# Substitutions in a minibinder against a DUF3783 domain-containing protein

The target was a DUF3783 domain-containing protein from Eubacteriales.

Target sequence: MKETVLLYNFNDKDRLMKIRQALLPLGFRVKTVGREDYGKPLGTLAGVKGMEELTEADHSGDGLCSDFDDEMAVLAGLTSSQVDSFIRTLRKKGVGRIDYKAVLTSVNKDWDSVHLYHEIKKEHEAMTAADRENVSD

Starting binder: SRLDKKILDLLLKTMPNVDYAFKFYRKYIKKKMTPEELLKYFSKKNPKRAKEFEKELKKILKEQ

Co-folded model of the target and the binder:
């Protein structure tokens, strides 16, 4: 598959332009994902072979959360070195941190975008809570 | 090393947030952790995913 970066909720045009320009030399395909596509499998949105026309995804267990406003990036088809290059290149170009970044995996390719967002957010909350418990007198 | 790369790939696979995966990897490298020390550290910080991480780590070590 072609190396692909899915971008969600990058509503600042200047920030989005900086990201696109920073990623251009790396040769990654950059695709913005609109809310109308949040229900599709992540693999479909990223162009995973065999998922081109899927419209049904594994939703979160909640079913009540259909939207989110935070910036998110999904890194599909990138090696670990390319993921590192993504992060380093954005930092070098002065792009502010993207707080929610994930790699497309064999498990999450079947999830929709809302499901992935909530898993990243839950991990952030769990990791923050664990750090508090480990900072003790 | 080849093992270190496999560990990074595992961290990226098991941790939804890339930033935390790299944070764990940098600590593993900087502290020169053994895989067993890394498992202990990961399990403490991310107990929800500890079983998955342990299972995959054992596969990687078996291949060494």
């Amino acid at each position: 598959m072609k190396e692909t970066v899915l971008l969600y909720n990058f509503n600042d045009k200047d920030r989005l332009m900086k990201i696109r320009q920073a990623l251009l030399p790396l040769g990654f395909r950059v695709k913005t994902v609109g809310r109308e596509d949040y229900g599709k499998p992540l693999g479909t949105l990223a162009g995973v072979k065999g998922m081109e026309e899927l419209t049904e995804a594994d939703h979160s267990g909640d079913g009540l959360c259909s939207d989110f406003d935070d910036e998110m990036a999904v890194l599909a088809g990138l090696t670990s070195s390319q993921v590192d290059s993504f992060i380093r290149t954005l930092r070098k170009k002065g792009v502010g941190r993207i707080d929610y970044k994930a790699v497309l995996t064999s498990v999450n390719k079947d999830w929709d975008s809302v499901h992935l967002y909530h898993e990243i957010k839950k991990e952030h909350e769990a990791m923050t809570a664990a750090d508090r418990e480990n900072v003790s007198d | 090393s080849r093992l270190d790369k496999k560990i990074l790939d595992l961290l990226l696979k098991t941790m939804p947030n890339v930033d935390y995966a790299f944070k764990f990897y940098r600590k593993y490298i900087k502290k020169k952790m053994t895989p067993e020390e890394l498992l202990k550290y990961f399990s403490k910080k991310n107990p929800k995913r500890a079983k998955e991480f342990e299972k995959e780590l054992k596969k990687i070590l078996k291949e060494q």

Every structure and every effect on binding described here came from computation, not experiment.

## Round 1: L8F, D19G, K23V

The L8F/D19G/K23V variant was one to drop, with worse predicted binding. Binder Leu8 had rested against target Ser80, Asp19 had formed salt bridges with target Arg97 and Lys101, and Lys23 had grazed target Asp131. The variant could not be placed reliably, so its contacts were unknown. Glycine removes aspartate's charge and tends to destabilize helices, which made D19G a plausible culprit.

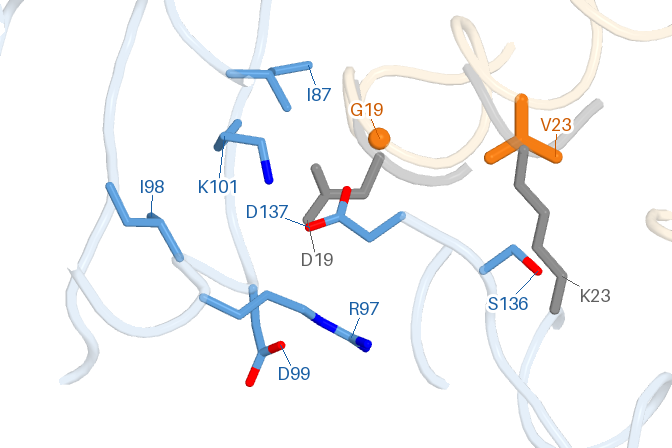
D19G and K23V near target Arg97, Lys101 and Asp137, with old side chains in gray, new ones in orange and target residues in blue. These views use one predicted model apiece and draw its polar contacts as dashes; the text goes by what most predictions agree on, which may be fewer bonds.

## Round 2: V18I, K45H

The binder carrying V18I and K45H outperformed the starting design in predicted binding, and both substitutions were carried forward. In binder helix 2, Ile18 kept valine's backbone hydrogen bond to target Lys101 and its packing against Lys101 and Ala102, while also reaching target Leu75, Val83 and Val103. K45H gave up a salt bridge to target Asp131.

The binder shifted, and its Pro16 gained a backbone hydrogen bond to target Val103. Fuller hydrophobic packing may have helped, though neither substitution was tested alone.

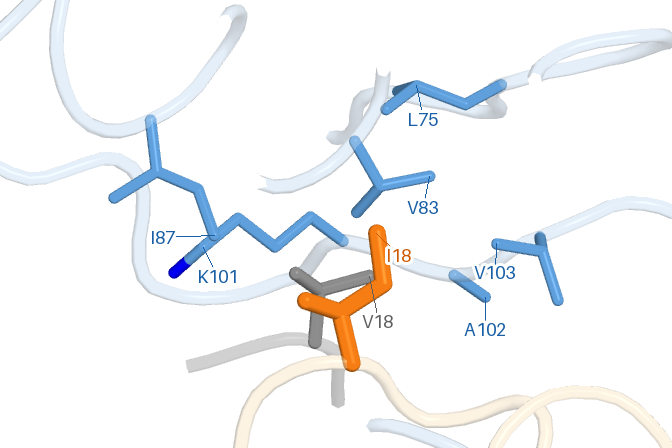
V18I among target Leu75, Val83, Lys101, Ala102 and Val103.

## Round 3: N17D, D19L

Predicted binding with N17D and D19L worsened sharply. Asn17, in the binder loop before helix 2, had hydrogen-bonded to target Glu123, while binder Asp19 had paired with target Arg97 and Lys101. No trustworthy model of the new complex emerged. The likely costs were placing one acid beside another and removing the partner of two basic residues.

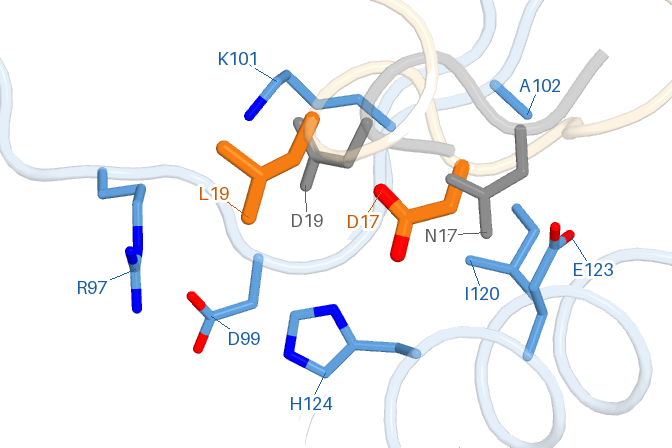
N17D and D19L with target Arg97, Lys101 and Glu123.

## Round 4: I18A, F22I, K23I

The computed result for I18A, F22I and K23I was much weaker binding. Binder Ala18 kept its backbone hydrogen bond but packed only against target Lys101. Binder Phe22 had covered target Val83, Asp84 and Ile87, whereas isoleucine merely brushed Ile87. K23I lost contact with target Met127 and a salt bridge to Asp131. The binder also moved, probably because helix 2 no longer filled the hydrophobic patch.

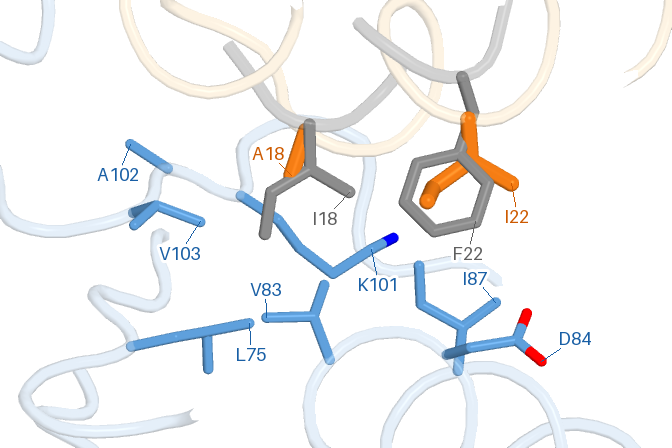
I18A and F22I with target Leu75, Val83, Asp84, Ile87 and Lys101.

## Round 5: P16M, I18V

In predicted binding, the P16M/I18V variant was improved, and it became the best design so far. Binder Pro16 had touched target Val103 and Thr105. Met16 gave up the backbone bond to Val103 but reached target Trp111, Glu119, Ile120 and Glu123, with its backbone hydrogen-bonded to Glu123.

Back to valine, binder position 18 lost target Leu75 and Val103. Methionine's long, flexible side chain may have more than compensated, but the two effects could not be separated.

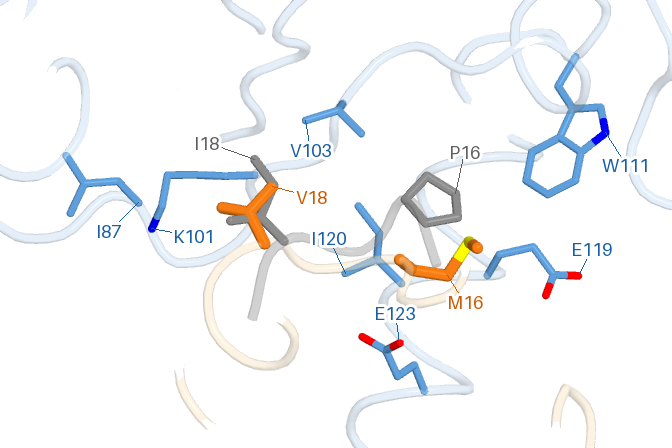
P16M and I18V with target Lys101, Val103, Trp111, Ile120 and Glu123.

## Round 6: K5H, N17W, H45Y

The K5H/N17W/H45Y variant was predicted to bind worse and was discarded. K5H lost a hydrogen bond to target Ser80, and H45Y kept target Ala130 but lost Met127. Binder Trp17 spread across target Ile120, Glu123, His124 and Met127, while neighboring Met16 left Ile120 and Glu123 for target Asn108 and Leu116. The bulky indole may have competed for surface that was already covered.

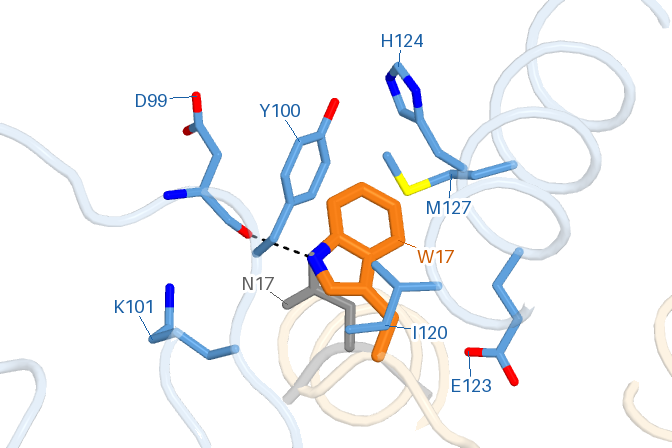
N17W beside target Asp99, Ile120, Glu123, His124 and Met127.

## Round 7: D9R, D19S, F22Y

With D9R, D19S and F22Y, the binder underperformed the best design so far in modelled binding. D9R lost a hydrogen bond to target Ser80. Binder Ser19 hydrogen-bonded to target Lys101, probably a poor exchange for aspartate's salt bridges. Binder Tyr22 retained target Ile87 but lost Val83 and Asp84, suggesting that the added hydroxyl did not suit this patch.

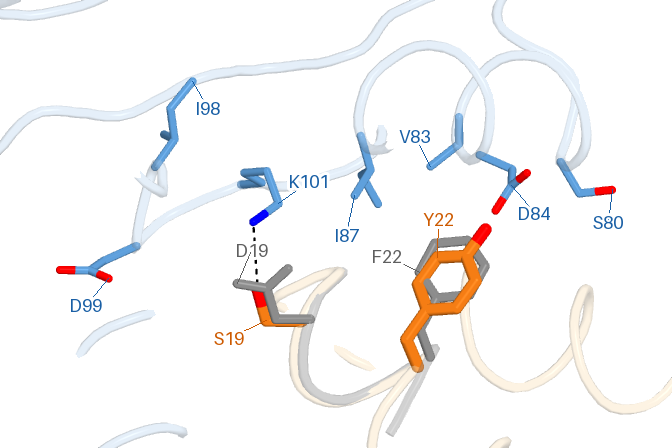
F22Y and D19S near target Val83, Asp84, Ile87 and Lys101.

## Round 8: L12V, K44Q

Predicted binding with L12V and K44Q held about level, and neither was kept. In binder helix 1, the shorter Val12 still reached target Val103 but not Ser80. In helix 3, K44Q lost a hydrogen bond to target Asn134, while binder His45 gained one to target Asp131. These changes were presumably minor or offset one another.

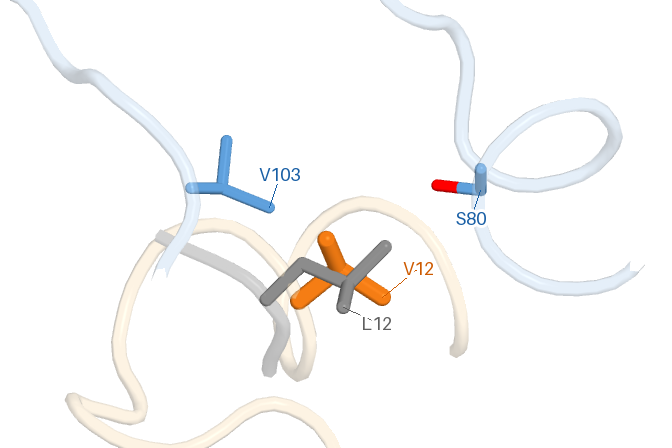
L12V with target Ser80 and Val103.

## Round 9: K5I, D19P

For K5I and D19P, the calculation gave far weaker binding. Binder Ile5 could not reproduce lysine's hydrogen bond to target Ser80. Binder Pro19 lay against target Lys101, but the salt bridges to that residue and Arg97 were gone. Lost charge pairing was again a likely cause, possibly compounded by proline's backbone constraints.

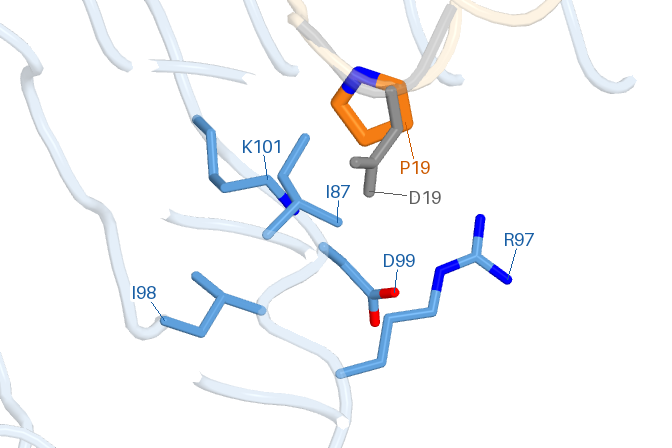
D19P near target Arg97, Asp99 and Lys101.

## Round 10: D9S, Y41R, K44R

As for predicted binding, the D9S/Y41R/K44R variant was essentially unchanged, and it was not adopted. D9S and K44R lost hydrogen bonds to target Ser80 and Asn134, respectively. Binder Arg41 only skimmed target Asp137, where tyrosine had made no lasting contact. Those hydrogen bonds appeared to contribute little, as is common where water can replace a partner.

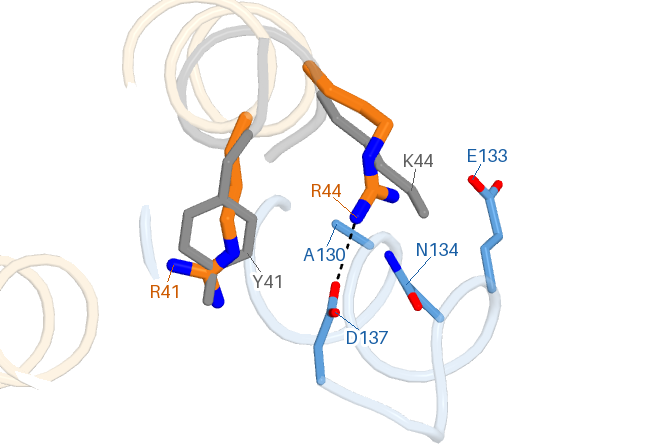
K44R and Y41R near target Ala130, Glu133, Asn134 and Asp137.

## Round 11: M15Q, D19L, Y41W

The M15Q/D19L/Y41W variant was dropped, with much worse predicted binding. M15Q traded contact with target Met127 for Glu123, and binder position 41 stayed off the interface. Binder Leu19 nestled against target Arg97, Asp99 and Lys101. A hydrocarbon can touch charged residues without balancing their charge, which probably made it a poor replacement for aspartate's salt bridges.

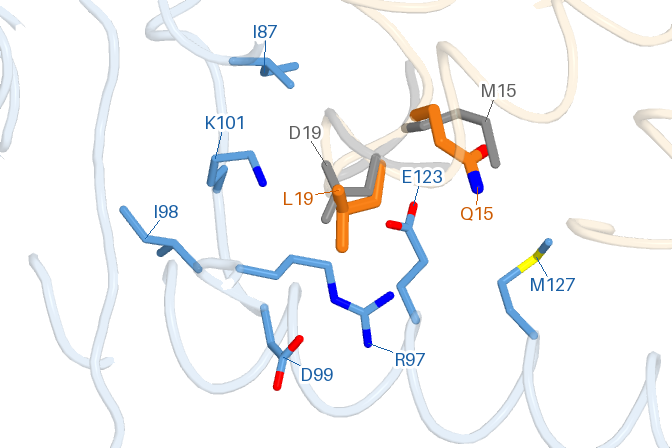
D19L and M15Q with target Arg97, Asp99, Lys101, Glu123 and Met127.

## Round 12: F24H, K44A

The binder carrying F24H and K44A roughly matched the best design so far in computed binding and did not replace it. Binder His24 leaned on target Met127 as phenylalanine had, so either ring seemed acceptable. K44A removed the hydrogen bond to target Asn134, another sign that this bond was dispensable.

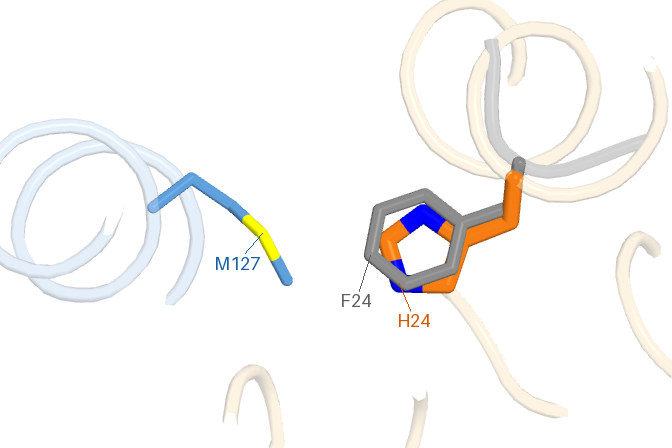
F24H beside target Met127.

## Round 13: L12Y, V18P

Modelled binding with L12Y and V18P deteriorated greatly. Binder Tyr12 kept target Ser80 and exchanged Val103 for Val83. Binder Pro18 touched more of the hydrophobic patch than valine had, adding target Ile87 and Val103. However, proline has no amide hydrogen, and the backbone bond to target Lys101 disappeared. That loss may have outweighed the packing, although tyrosine's bulk could also have mattered.

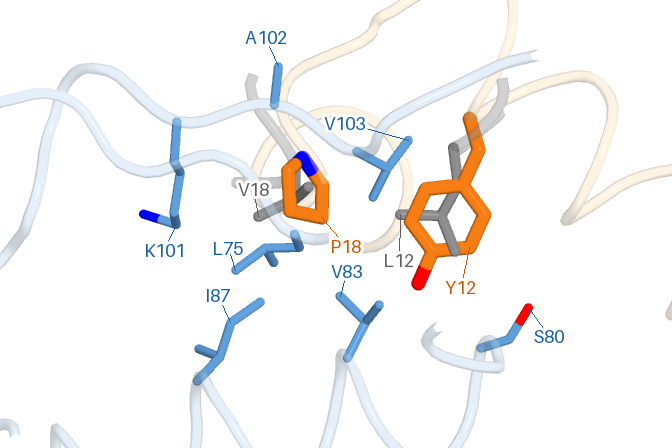
V18P and L12Y with target Ser80, Val83, Ile87, Lys101 and Val103.

## Round 14: M15T, Y20Q, A21G

Tighter binding was computed for M15T, Y20Q and A21G, and all three were carried forward. Binder Thr15 lost methionine's contact with target Met127. Binder Gln20 kept Met127 but gave up tyrosine's packing against target Glu123 and hydrogen bond to His124. Binder position 21 made no stable target contact either way.

These local changes did not explain the gain. It may have been indirect: binder Met16 left target Glu119, Ile120 and Glu123, settled against Val107 and Asn108 alongside Trp111, and formed a backbone hydrogen bond with target Val103.

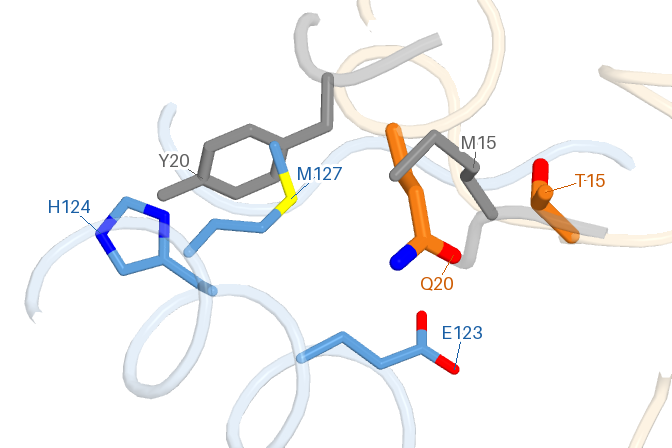
Y20Q and M15T near target Glu123, His124 and Met127.

## Round 15: M16F, F22L

In predicted binding, the M16F/F22L variant was severely impaired. Binder Phe16 kept target Trp111 but moved toward Ile120 and Glu123, losing Val107, Asn108 and the backbone bond to Val103. Binder Leu22 lost target Val83 and Asp84 and scarcely reached Ile87. Like isoleucine earlier, leucine seemed unable to stand in for the broad, flat phenyl ring, though either substitution could have contributed.

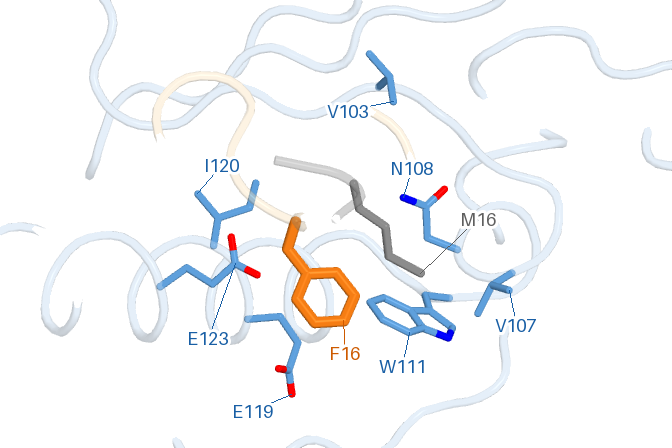
M16F among target Val103, Val107, Asn108, Trp111, Ile120 and Glu123.

## Round 16: K5L, V18K

The K5L/V18K variant was expected to bind far worse and was set aside. Binder Lys5 had made only glancing contact with target Ser80 and Ser81, whereas binder Val18 had sat among target Val83, Ile87, Lys101 and Ala102. The variant's placement was too uncertain to interpret. Putting a positive charge into that largely hydrophobic site, beside a target lysine, was the likelier problem.

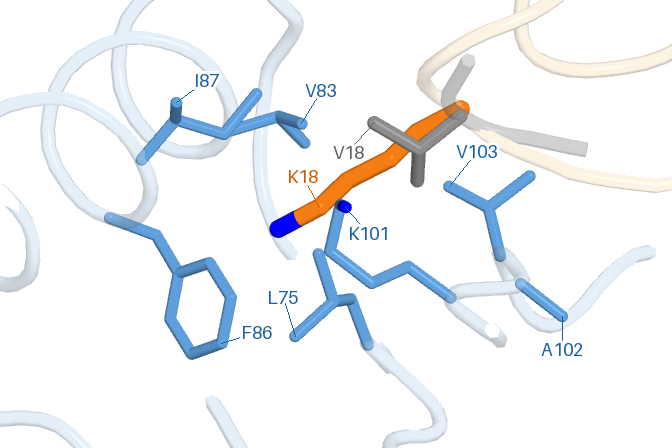
V18K, laid onto the earlier design's pose, with target Leu75, Val83, Phe86, Ile87 and Lys101.

## Round 17: K48E, R49H

Carrying K48E and R49H, the binder fell short of the best design so far in predicted binding. In binder helix 4, Lys48 had formed a salt bridge with target Glu119, and Arg49 with both Glu119 and Glu123. Binder Glu48 paired with target Lys122 but sat near the like-charged Glu119, while His49 hardly reached Glu123. Binder Met16 also lost its backbone bond to target Val103. This acidic stretch appeared to prefer positive partners.

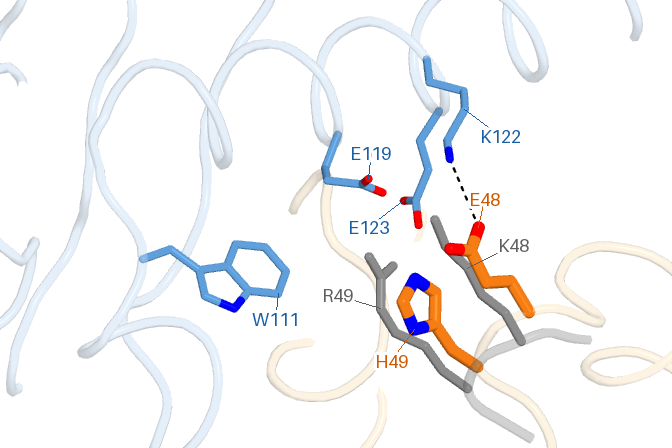
K48E and R49H with target Glu119, Lys122 and Glu123.

## Round 18: Y25F, K32N

Computed binding with Y25F and K32N stayed about the same, so neither was retained. Binder position 25, in helix 2, and position 32, in a loop, had no persistent target contact before or after. That probably explained why removing a hydroxyl and a charge mattered so little.

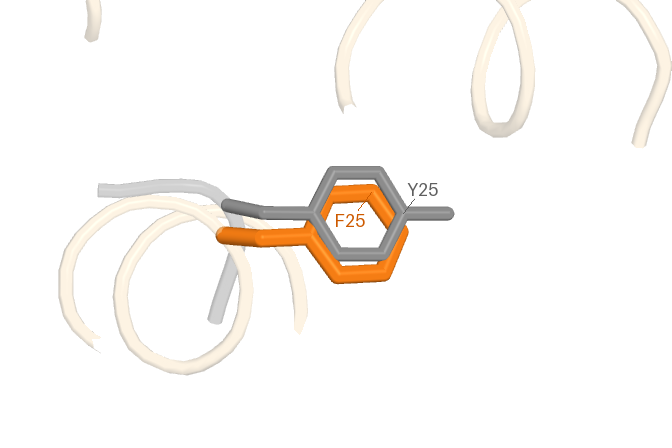
Y25F, with no target residue close enough to be drawn.

## Round 19: L12V, N46K, R49M

The prediction for L12V, N46K and R49M was much weaker binding. L12V exchanged target Ser80 for Val103, and N46K turned a faint contact with target Glu123 into a salt bridge. However, R49M removed the bridges to target Glu119 and Glu123, and binder Lys48 lost its own bridge to Glu119. Since L12V had been tolerated in round 8, the disrupted charge network was the stronger suspect.

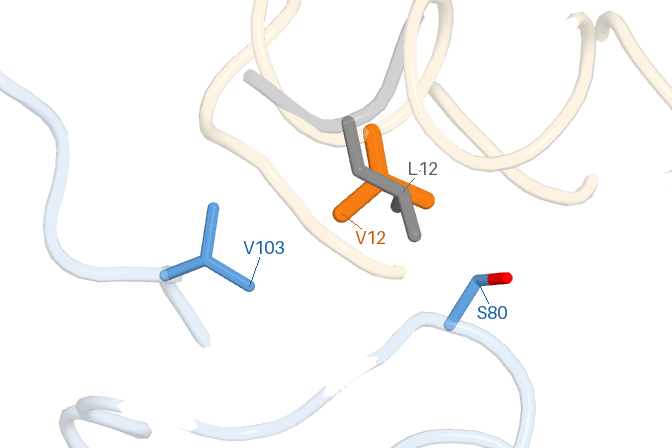
L12V beside target Ser80 and Val103.

## The final design and what this target wants

The best design overall came from round 14. It carried M15T, P16M, Y20Q, A21G and K45H, had a confidently modelled interface, and was predicted to bind far better than the starting binder.

Final sequence: SRLDKKILDLLLKTTMNVDQGFKFYRKYIKKKMTPEELLKYFSKHNPKRAKEFEKELKKILKEQ

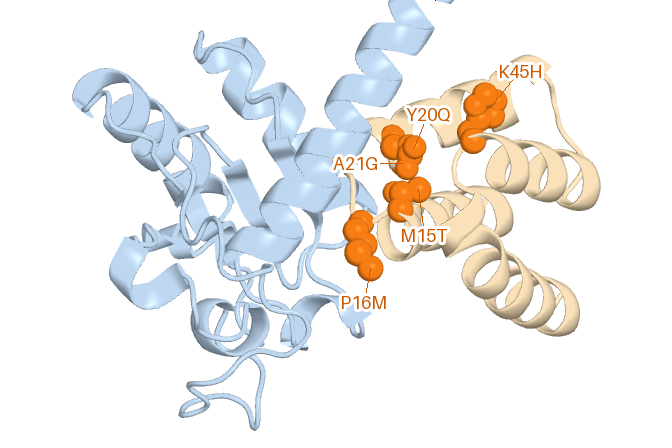
The final complex, with the target in pale blue, the binder in pale orange and side chains that differ from the start as orange spheres.

Because substitutions came in groups, the preferences of individual positions remained inferences. The predictions favored an interface built around binder helix 2. Position 18 suited valine or isoleucine, packed near target Val83 and Ala102 with a backbone hydrogen bond to Lys101. Position 19 suited aspartate, facing target Arg97 and Lys101, and position 22 suited phenylalanine, covering target Val83, Asp84 and Ile87.

They also favored a flexible methionine at binder position 16, reaching target Trp111 with its backbone bonded to Val103, and positive side chains at binder positions 48 and 49, opposite target Glu119 and Glu123. Binder positions 24, 25, 32 and 44 tolerated the replacements tried.

The predictions argued against alanine, proline or lysine at binder position 18, removing the negative charge at 19, replacing the phenyl ring at 22, and stripping helix 4 of its salt bridges. Extra contact often failed to compensate when a well-matched charge or backbone hydrogen bond was lost.